# Reading an antibody interface with a DUF4406 protein

Our starting design is an antibody Fv set against a DUF4406 domain-containing protein from Lentisphaerota. Every structure and every effect on binding here is a computed estimate, and nothing has been measured.

Target: MKKPLFSKKDIVYIAGPVRGIPKKNAPKFLAVEKFLVETYGCKVLNPVRITDPHVARCHKGRKGKALQREYARHDIDLVFKSTAIFMMSGWDPSVGATAEYYLSRWLMLKIVHEYQLVP

Starting design: VH: EVQLVESGGGLVQPGGSLRLSCAASGFTFGRYVMDWVRQAPGKGLEWVADVYVLYRYPIYNQRFKGRFTLSVDRSKNTLYLQMNSLRAEDTAVYYCARREDLGPYFDYWGQGTLVTVSS VL: DIQMTQSPSSLSASVGDRVTITCKASQDIDDYLAWYQQKPGKAPKLLIYSASNLQTGVPSRFSGSGSGTDFTLTISSLQPEDFATYYCQQGYDWPFTFGQGTKVEIK

A model of the two together, with the target as the first chain:
Amino acid sequence: MKKPLFSKKDIVYIAGPVRGIPKKNAPKFLAVEKFLVETYGCKVLNPVRITDPHVARCHKGRKGKALQREYARHDIDLVFKSTAIFMMSGWDPSVGATAEYYLSRWLMLKIVHEYQLVP
Amino acid sequence: EVQLVESGGGLVQPGGSLRLSCAASGFTFGRYVMDWVRQAPGKGLEWVADVYVLYRYPIYNQRFKGRFTLSVDRSKNTLYLQMNSLRAEDTAVYYCARREDLGPYFDYWGQGTLVTVSS
Amino acid sequence: DIQMTQSPSSLSASVGDRVTITCKASQDIDDYLAWYQQKPGKAPKLLIYSASNLQTGVPSRFSGSGSGTDFTLTISSLQPEDFATYYCQQGYDWPFTFGQGTKVEIK
């Protein structure tokens, strides 16, 4: 009997590539969230659902490095609030996802990779 | 030896329904995005829909106004296209195609199945 | 939707000719462009992805170039098996869209 990758007590942050992908890969982030909630009953902290709208509202007009820092600050806060991180395929070329991965290692979060869902 | 085999095409009256199937083999189905692409006789190619197989999350070309529904059966490695309220302009060869998640380019195609909508 | 416009719609050429087909996008699509070859009664075959990368198994006489809105497929020395219809396709945003096609015929 295999143990489930996540439990109902988990709070899972989703990390993955955004740059150079249609709609900043938002459709996949949302699909992953729906799947994780339905399969494991866990809570999900999804930066596309949480950070992106917040930064758009609260930091309107910011550009470049200042905007990047606001995204990073809010996403890092979500990682701190999580018990686990889910790494979508293609994350390692992404500077942001790589930073979140190593932060999660530092915080000793449970780390689950997308390839673990595929036999 | 990736293989994609479409079936379920045929003659149908306007307003009718038809379900197309695409049997996939030679690769790990859940690692890919699967697409439907159609081609009217003597015409060009038109993208219909895709699905992240692992997450069962479809994206549709809005041109079809919800008349088409894409689904997957991972136990059978099969992609489906349910077509309802068919019109004469839906007459086409329907291809099943594969792409990698981050590569929006169709590297393998099936042979196609012909749908003819005529009274 | 991003519109893809190919030129020419058709051309006649002889074996050994250099053939150039162009594709123009209605907006900047970076390098998210593919080229396909389709022979009558057959499915399309991927030739070029990411504007300039040759797909495995495709002869080196095929090459692609461009970025942004203007893209080119070149066949350096046309062979008998290259008489087909060629399509460009953008993969930048949904719905993915194709050019209308360029038919390459034997002269």

Heavy- and light-chain residues carry the prefixes H: and L:, while target residues have none. Numbering is sequential along each chain.

CDR-H2 lies against the target's helices. H:Tyr55 nestles among Ala31, Val32, Phe35 and Leu117 and hydrogen-bonds to Glu114. Around it, H:Tyr52 meets Lys28, H:Leu54 covers Leu117 and Val118, H:Tyr57 touches Ala31, and H:Ile59 touches Pro27. From CDR-H1, H:Arg31 reaches Val118.

In CDR-H3, H:Asp101 forms a salt bridge with Lys28, and H:Leu102 leans on Pro17 and Ile21. The light chain faces a target loop: L:Tyr32 hydrogen-bonds to the Gly20 backbone, L:Asp93 pairs with Lys23, and L:Trp94 rests against Pro22, Lys23 and Pro27.

Each mutant is built on, and compared with, the best design so far, which we call the template.

## The two lysines and the helical face

Problem: How is H:Tyr52→Phe/L:Asp93→Tyr expected to bind relative to the template?

Solution: Binding is predicted to be greatly impaired. One edit removes a hydroxyl from the ring beside Lys28, and the other removes the charge paired with Lys23. The mutant cannot be placed reliably, and this pair alone cannot tell us which edit is responsible.

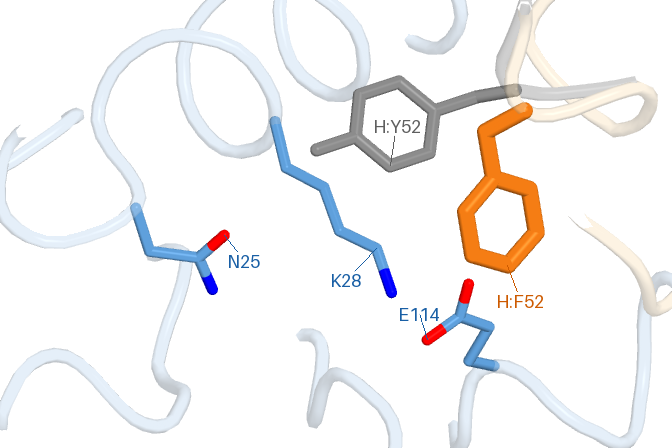
H:Tyr52→Phe overlaid on the template's pose near Lys28 and Glu114, with the old side chain gray, the new one orange and target residues blue. The close-ups each come from a single predicted structure, whose polar contacts are dashed; the text counts only contacts that most of the models share.

Problem: Which word fits the predicted binding of H:Asp101→Phe, stronger or weaker?

Solution: Weaker, by a wide margin. The aspartate bridges to Lys28, despite lying near the like-charged Glu114. Phenylalanine cannot form that bridge, a plausible cause, though there is no dependable pose to inspect.

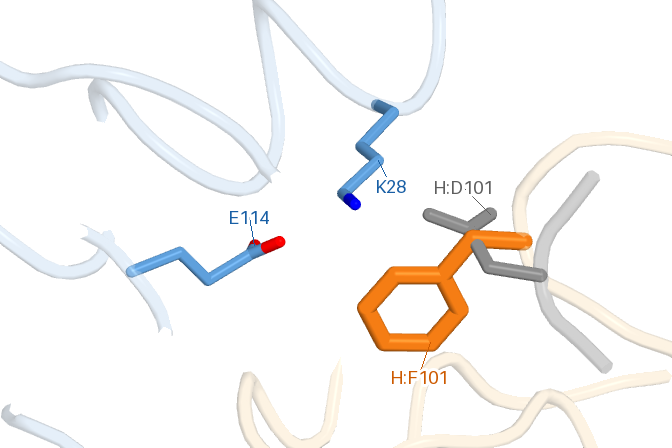
H:Asp101→Phe beside Lys28 and Glu114.

Problem: Is H:Leu54→Asp/H:Tyr55→Phe expected to increase affinity?

Solution: No; a large decrease is expected. A charge replaces the leucine covering nonpolar Leu117 and Val118, and the hydroxyl available to Glu114 disappears. Either could hurt, but the edits come together and the mutant's placement is uncertain.

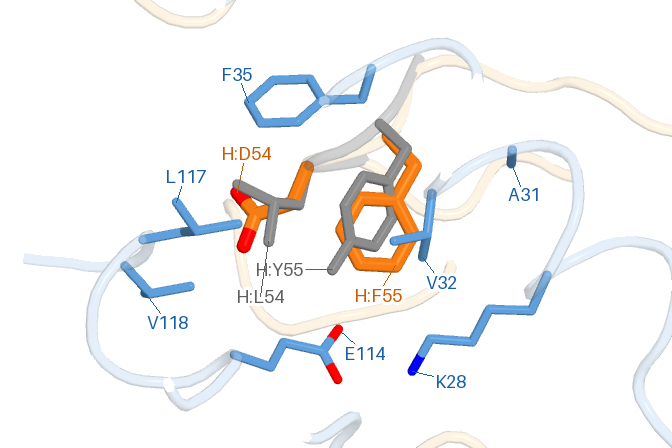
H:Leu54→Asp/H:Tyr55→Phe overlaid on the template's pose near Phe35, Glu114, Leu117 and Val118.

## CDR-H1 and CDR-H2

Problem: Would H:Gly30→Pro be a gain or a loss for binding?

Solution: Neither one, by prediction, so the template stays. Glycine grazes Val118 and proline grazes Pro119, while H:Leu102 loses its contact with Ile21. This peripheral position seems to tolerate a stiffer backbone.

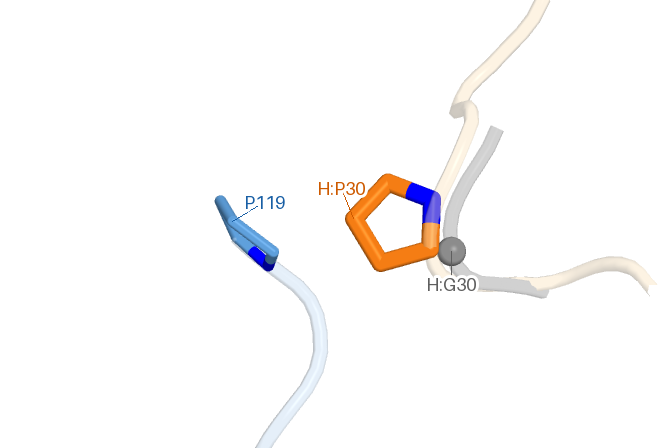
H:Gly30→Pro beside Pro119.

Problem: What is the expected outcome of H:Tyr52→Phe/H:Tyr57→His?

Solution: Binding is likely comparable to the template's, and neither edit is kept. H:Phe52 holds Lys28 and adds Pro27, H:His57 still meets Ala31, and L:Tyr32 picks up Pro22. Since phenylalanine is tolerated here, suspicion for our first result shifts toward L:Asp93→Tyr.

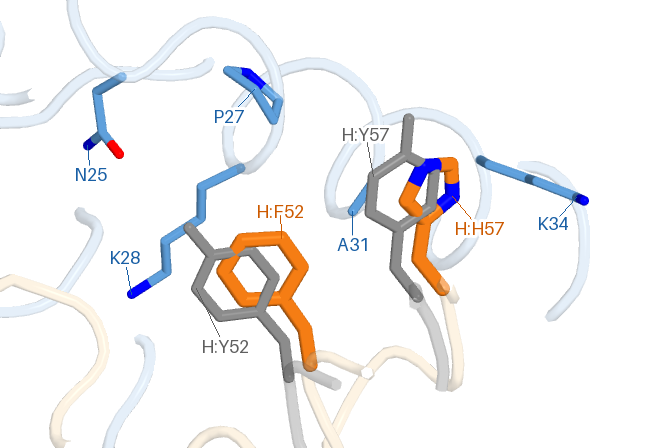
H:Tyr52→Phe/H:Tyr57→His near Pro27, Lys28, Ala31 and Lys34.

Problem: Is the modelled binding of H:Tyr52→Met stronger or weaker?

Solution: Stronger, and this mutant becomes the template. Methionine keeps Lys28 and also reaches Pro27. Phenylalanine reaches both too, so the added contact may not be the whole story. Perhaps a flexible, nonpolar chain fits here better than a rigid ring.

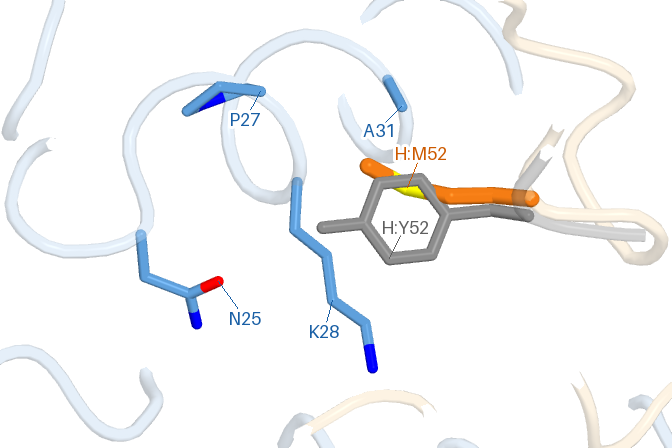
H:Tyr52→Met near Asn25, Pro27, Lys28 and Ala31.

Problem: Should we expect H:Tyr55→Trp to raise affinity?

Solution: No; a decrease is expected. Tryptophan retains the tyrosine's neighbours and adds Lys28 and Phe86, but loses the hydrogen bond to Glu114. Broader packing apparently does not make up for that polar contact.

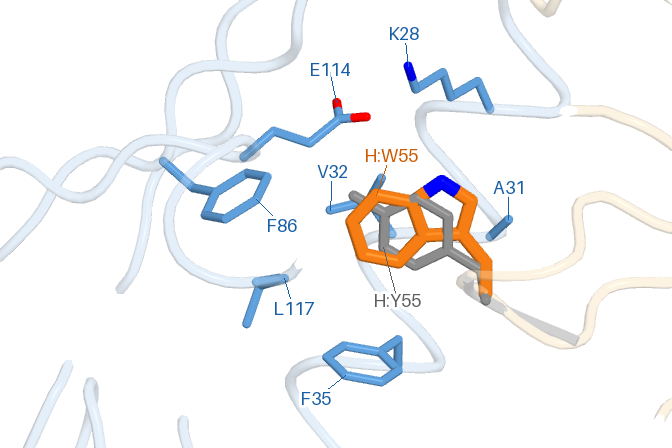
H:Tyr55→Trp among Val32, Phe35, Phe86, Glu114 and Leu117.

Problem: Would H:Met52→Gln bring a gain or a loss?

Solution: A predicted loss. Glutamine stays against Lys28 but gives up Pro27, and H:Tyr55 loses Ala31. It resembles methionine in length and flexibility, which suggests that nonpolar character matters here.

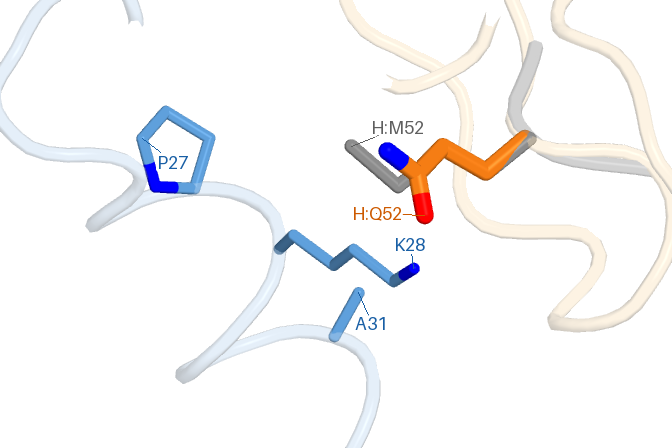
H:Met52→Gln near Pro27, Lys28 and Ala31.

## CDR-H3 and the patch around Leu117

Problem: How should H:Leu102→Gly compare with the template?

Solution: Binding is predicted to improve, and the edit joins H:Met52 in the template. Leucine presses on Pro17 and Ile21, whereas glycine only brushes Ile21 and Pro22. Elsewhere, H:Pro104 gains Pro22, H:Leu54 gains Glu114, and L:Tyr32 gains Ile21 while losing its hydrogen bond to Gly20. Removing bulk may let the surrounding loops settle closer.

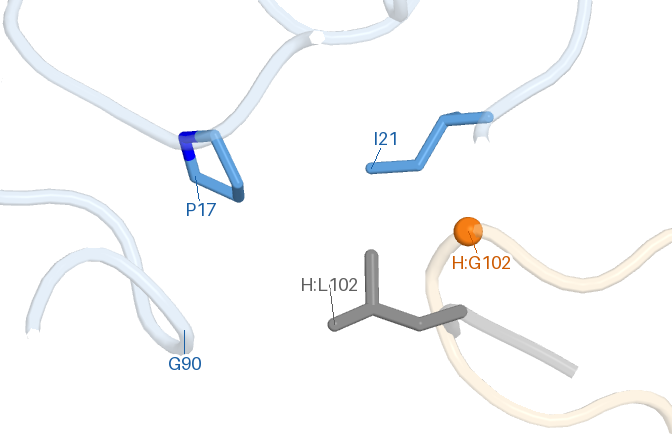
H:Leu102→Gly near Pro17, Ile21 and Gly90.

Problem: Stronger or weaker: what do we predict for H:Tyr55→Arg?

Solution: Much weaker binding is predicted. Tyrosine lies against Val32, Phe35 and Leu117 while bonding to Glu114; with arginine, no trustworthy pose emerges. Arginine could in principle pair with the glutamate, but its charge probably suits the nonpolar surroundings poorly.

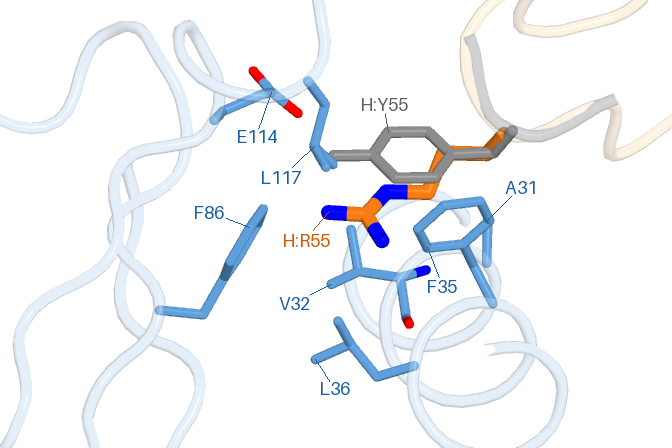
H:Tyr55→Arg overlaid on the template's pose among Val32, Phe35, Glu114 and Leu117.

Problem: Is H:Gly102→Glu/L:Tyr92→Phe expected to increase affinity?

Solution: No; a steep decrease is expected. Glutamate sits against Ile21, which glycine only brushes, while either ring at L:92 just skims Pro22 and Lys23. Bulk and charge beside an isoleucine are a plausible cause, but neither edit is tested alone.

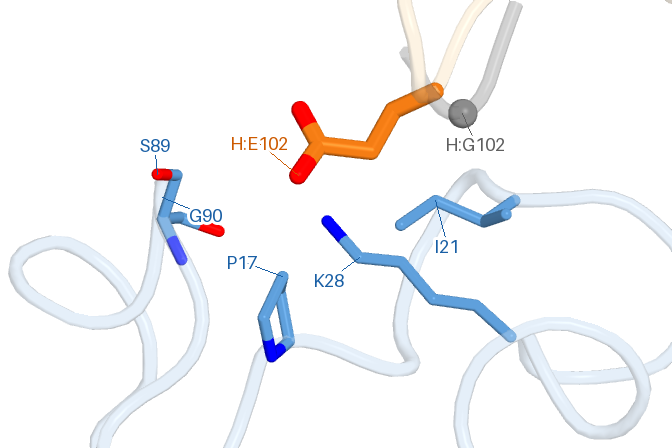
H:Gly102→Glu near Pro17, Ile21, Lys28 and Ser89.

Problem: Would H:Leu54→Lys be a gain or a loss for binding?

Solution: A loss, as modelled. Leucine's packing against Glu114, Leu117 and Val118 gives way to glancing contacts, with no salt bridge to Glu114, although H:Tyr57 gains Leu30. This patch seems to prefer a nonpolar partner, consistent with the earlier mutant carrying aspartate here.

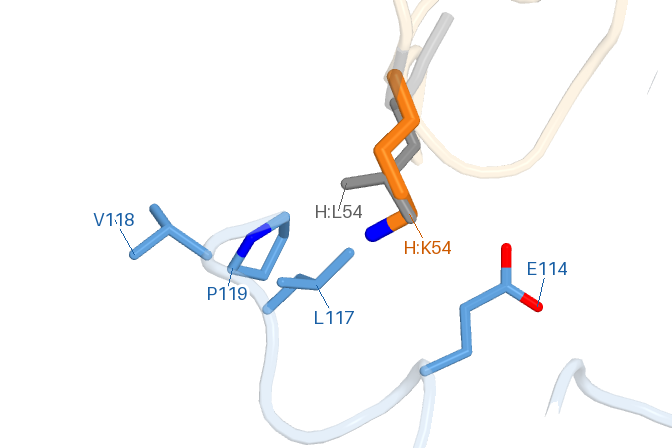
H:Leu54→Lys beside Glu114, Leu117, Val118 and Pro119.

## The loop from Gly20 to Lys23

Problem: What binding outcome do we expect from H:Gly30→Ser/L:Tyr32→Phe?

Solution: An improvement is predicted, and both edits enter the template. Serine lightly touches Pro119 as well as Val118, and phenylalanine keeps the contacts with Gly20, Ile21 and Pro22. The tyrosine's bond to Gly20 is already gone, so its hydroxyl may be dispensable. These contacts neither explain the gain nor assign it to one edit.

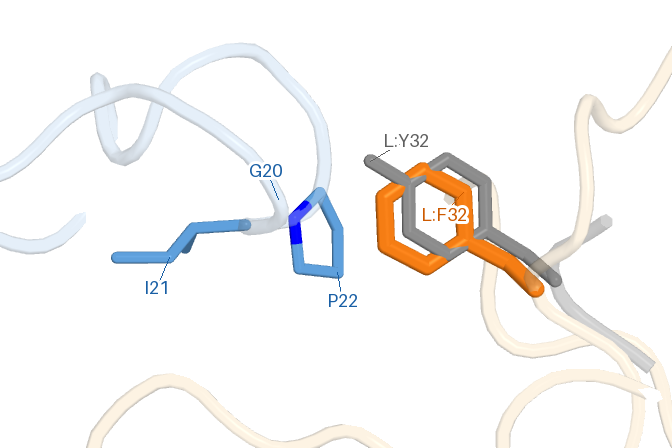
L:Tyr32→Phe beside Gly20, Ile21 and Pro22.

Problem: With L:Asp93→Tyr alone, is predicted binding stronger or weaker?

Solution: Far weaker. Tyrosine still lies against Lys23, but the salt bridge is gone. The charge therefore appears to be what counts, which could also account for our first mutant.

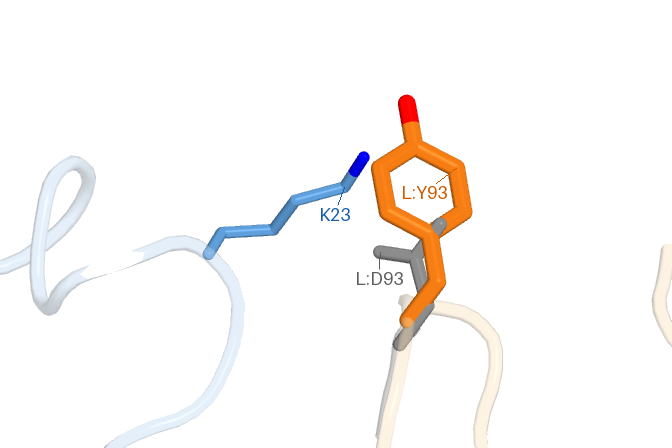
L:Asp93→Tyr beside Lys23.

## The Lys28 helix and CDR-L3

Problem: Is H:Asp101→Arg expected to raise affinity?

Solution: No; a decrease is expected. Reversing the charge might seem to suit nearby Glu114, yet arginine finds no lasting contact with the target. Like phenylalanine, it forfeits the bridge to Lys28, the likely common cause.

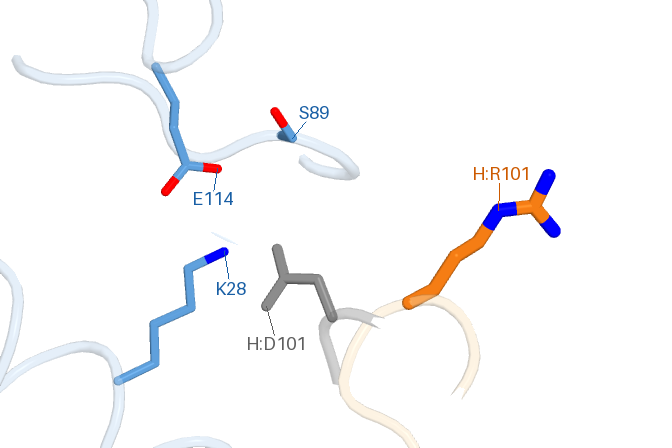
H:Asp101→Arg near Lys28, Ser89 and Glu114.

Problem: Would H:Tyr57→Leu count as a gain or a loss?

Solution: A computed loss. In this template, tyrosine spans Ala31 and Lys34. Leucine reaches only Ala31, and H:Arg31 loses Val118. Histidine is tolerated in an earlier pair, so a flat ring may suit this helix better than a branched chain.

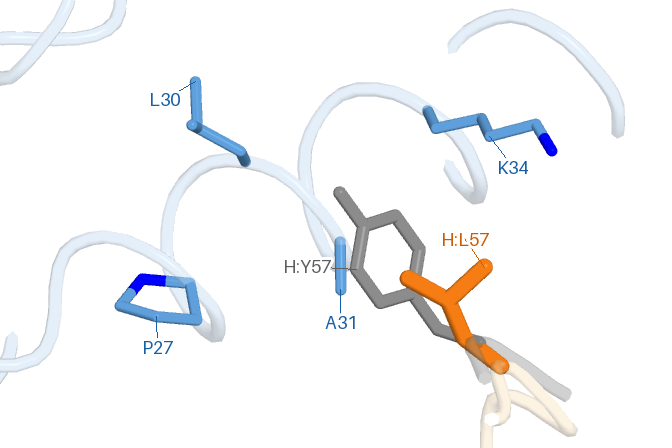
H:Tyr57→Leu near Pro27, Leu30, Ala31 and Lys34.

Problem: How is L:Gly91→Tyr/L:Tyr92→Asp expected to fare against the template?

Solution: Binding is predicted to be impaired. Two marginal positions acquire real contacts, L:Tyr91 with Pro22 and L:Asp92 through a salt bridge to Lys23. However, L:Trp94 loses both of those target residues. The pair may displace more than it contributes.

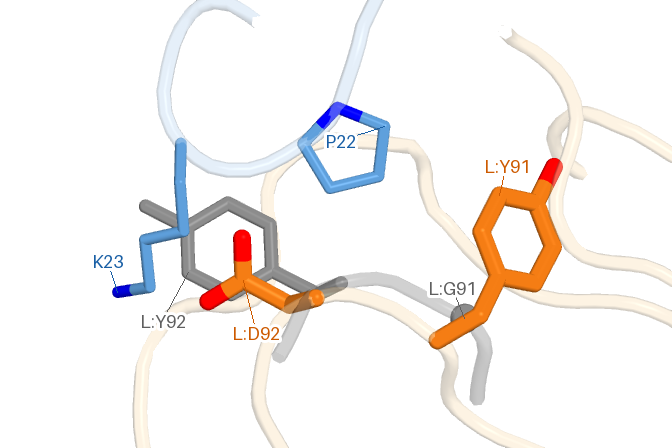
L:Gly91→Tyr/L:Tyr92→Asp beside Pro22 and Lys23.

## The whole interface

The best design carries H:Gly30→Ser/H:Tyr52→Met/H:Leu102→Gly/L:Tyr32→Phe. It is predicted to bind far better than the starting design, with a confidently modelled interface.

Final design: VH: EVQLVESGGGLVQPGGSLRLSCAASGFTFSRYVMDWVRQAPGKGLEWVADVMVLYRYPIYNQRFKGRFTLSVDRSKNTLYLQMNSLRAEDTAVYYCARREDGGPYFDYWGQGTLVTVSS VL: DIQMTQSPSSLSASVGDRVTITCKASQDIDDFLAWYQQKPGKAPKLLIYSASNLQTGVPSRFSGSGSGTDFTLTISSLQPEDFATYYCQQGYDWPFTFGQGTKVEIK

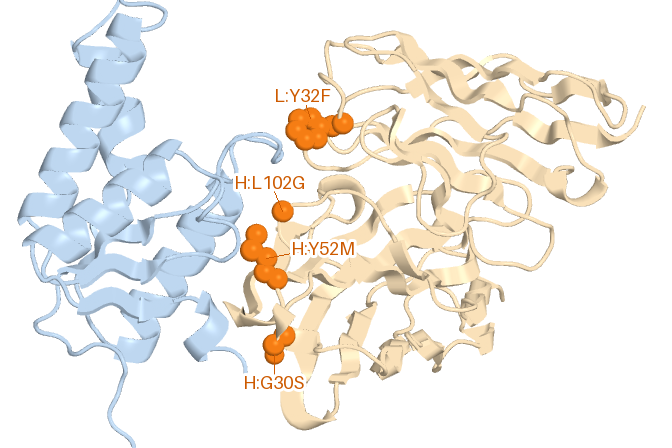
The final complex, with the target pale blue, the binder pale orange and side chains that differ from the start as orange spheres.

What, then, does this target want? The predictions favor an acidic partner for each of two lysines: H:Asp101 for Lys28 and L:Asp93 for Lys23. On the helical face they favor H:Tyr55, which combines nonpolar packing with a hydrogen bond to Glu114, supported by nonpolar H:Leu54, flexible H:Met52 and a ring at H:57. Along the target loop they favor aromatic side chains at L:32 and L:94, with glycine leaving room at H:102.

They argue against removing either salt bridge, putting charge at H:54 or H:55, placing a polar amide at H:52, or restoring bulk at H:102. They also caution against adding contacts at the expense of those that H:Tyr55 and L:Trp94 already make.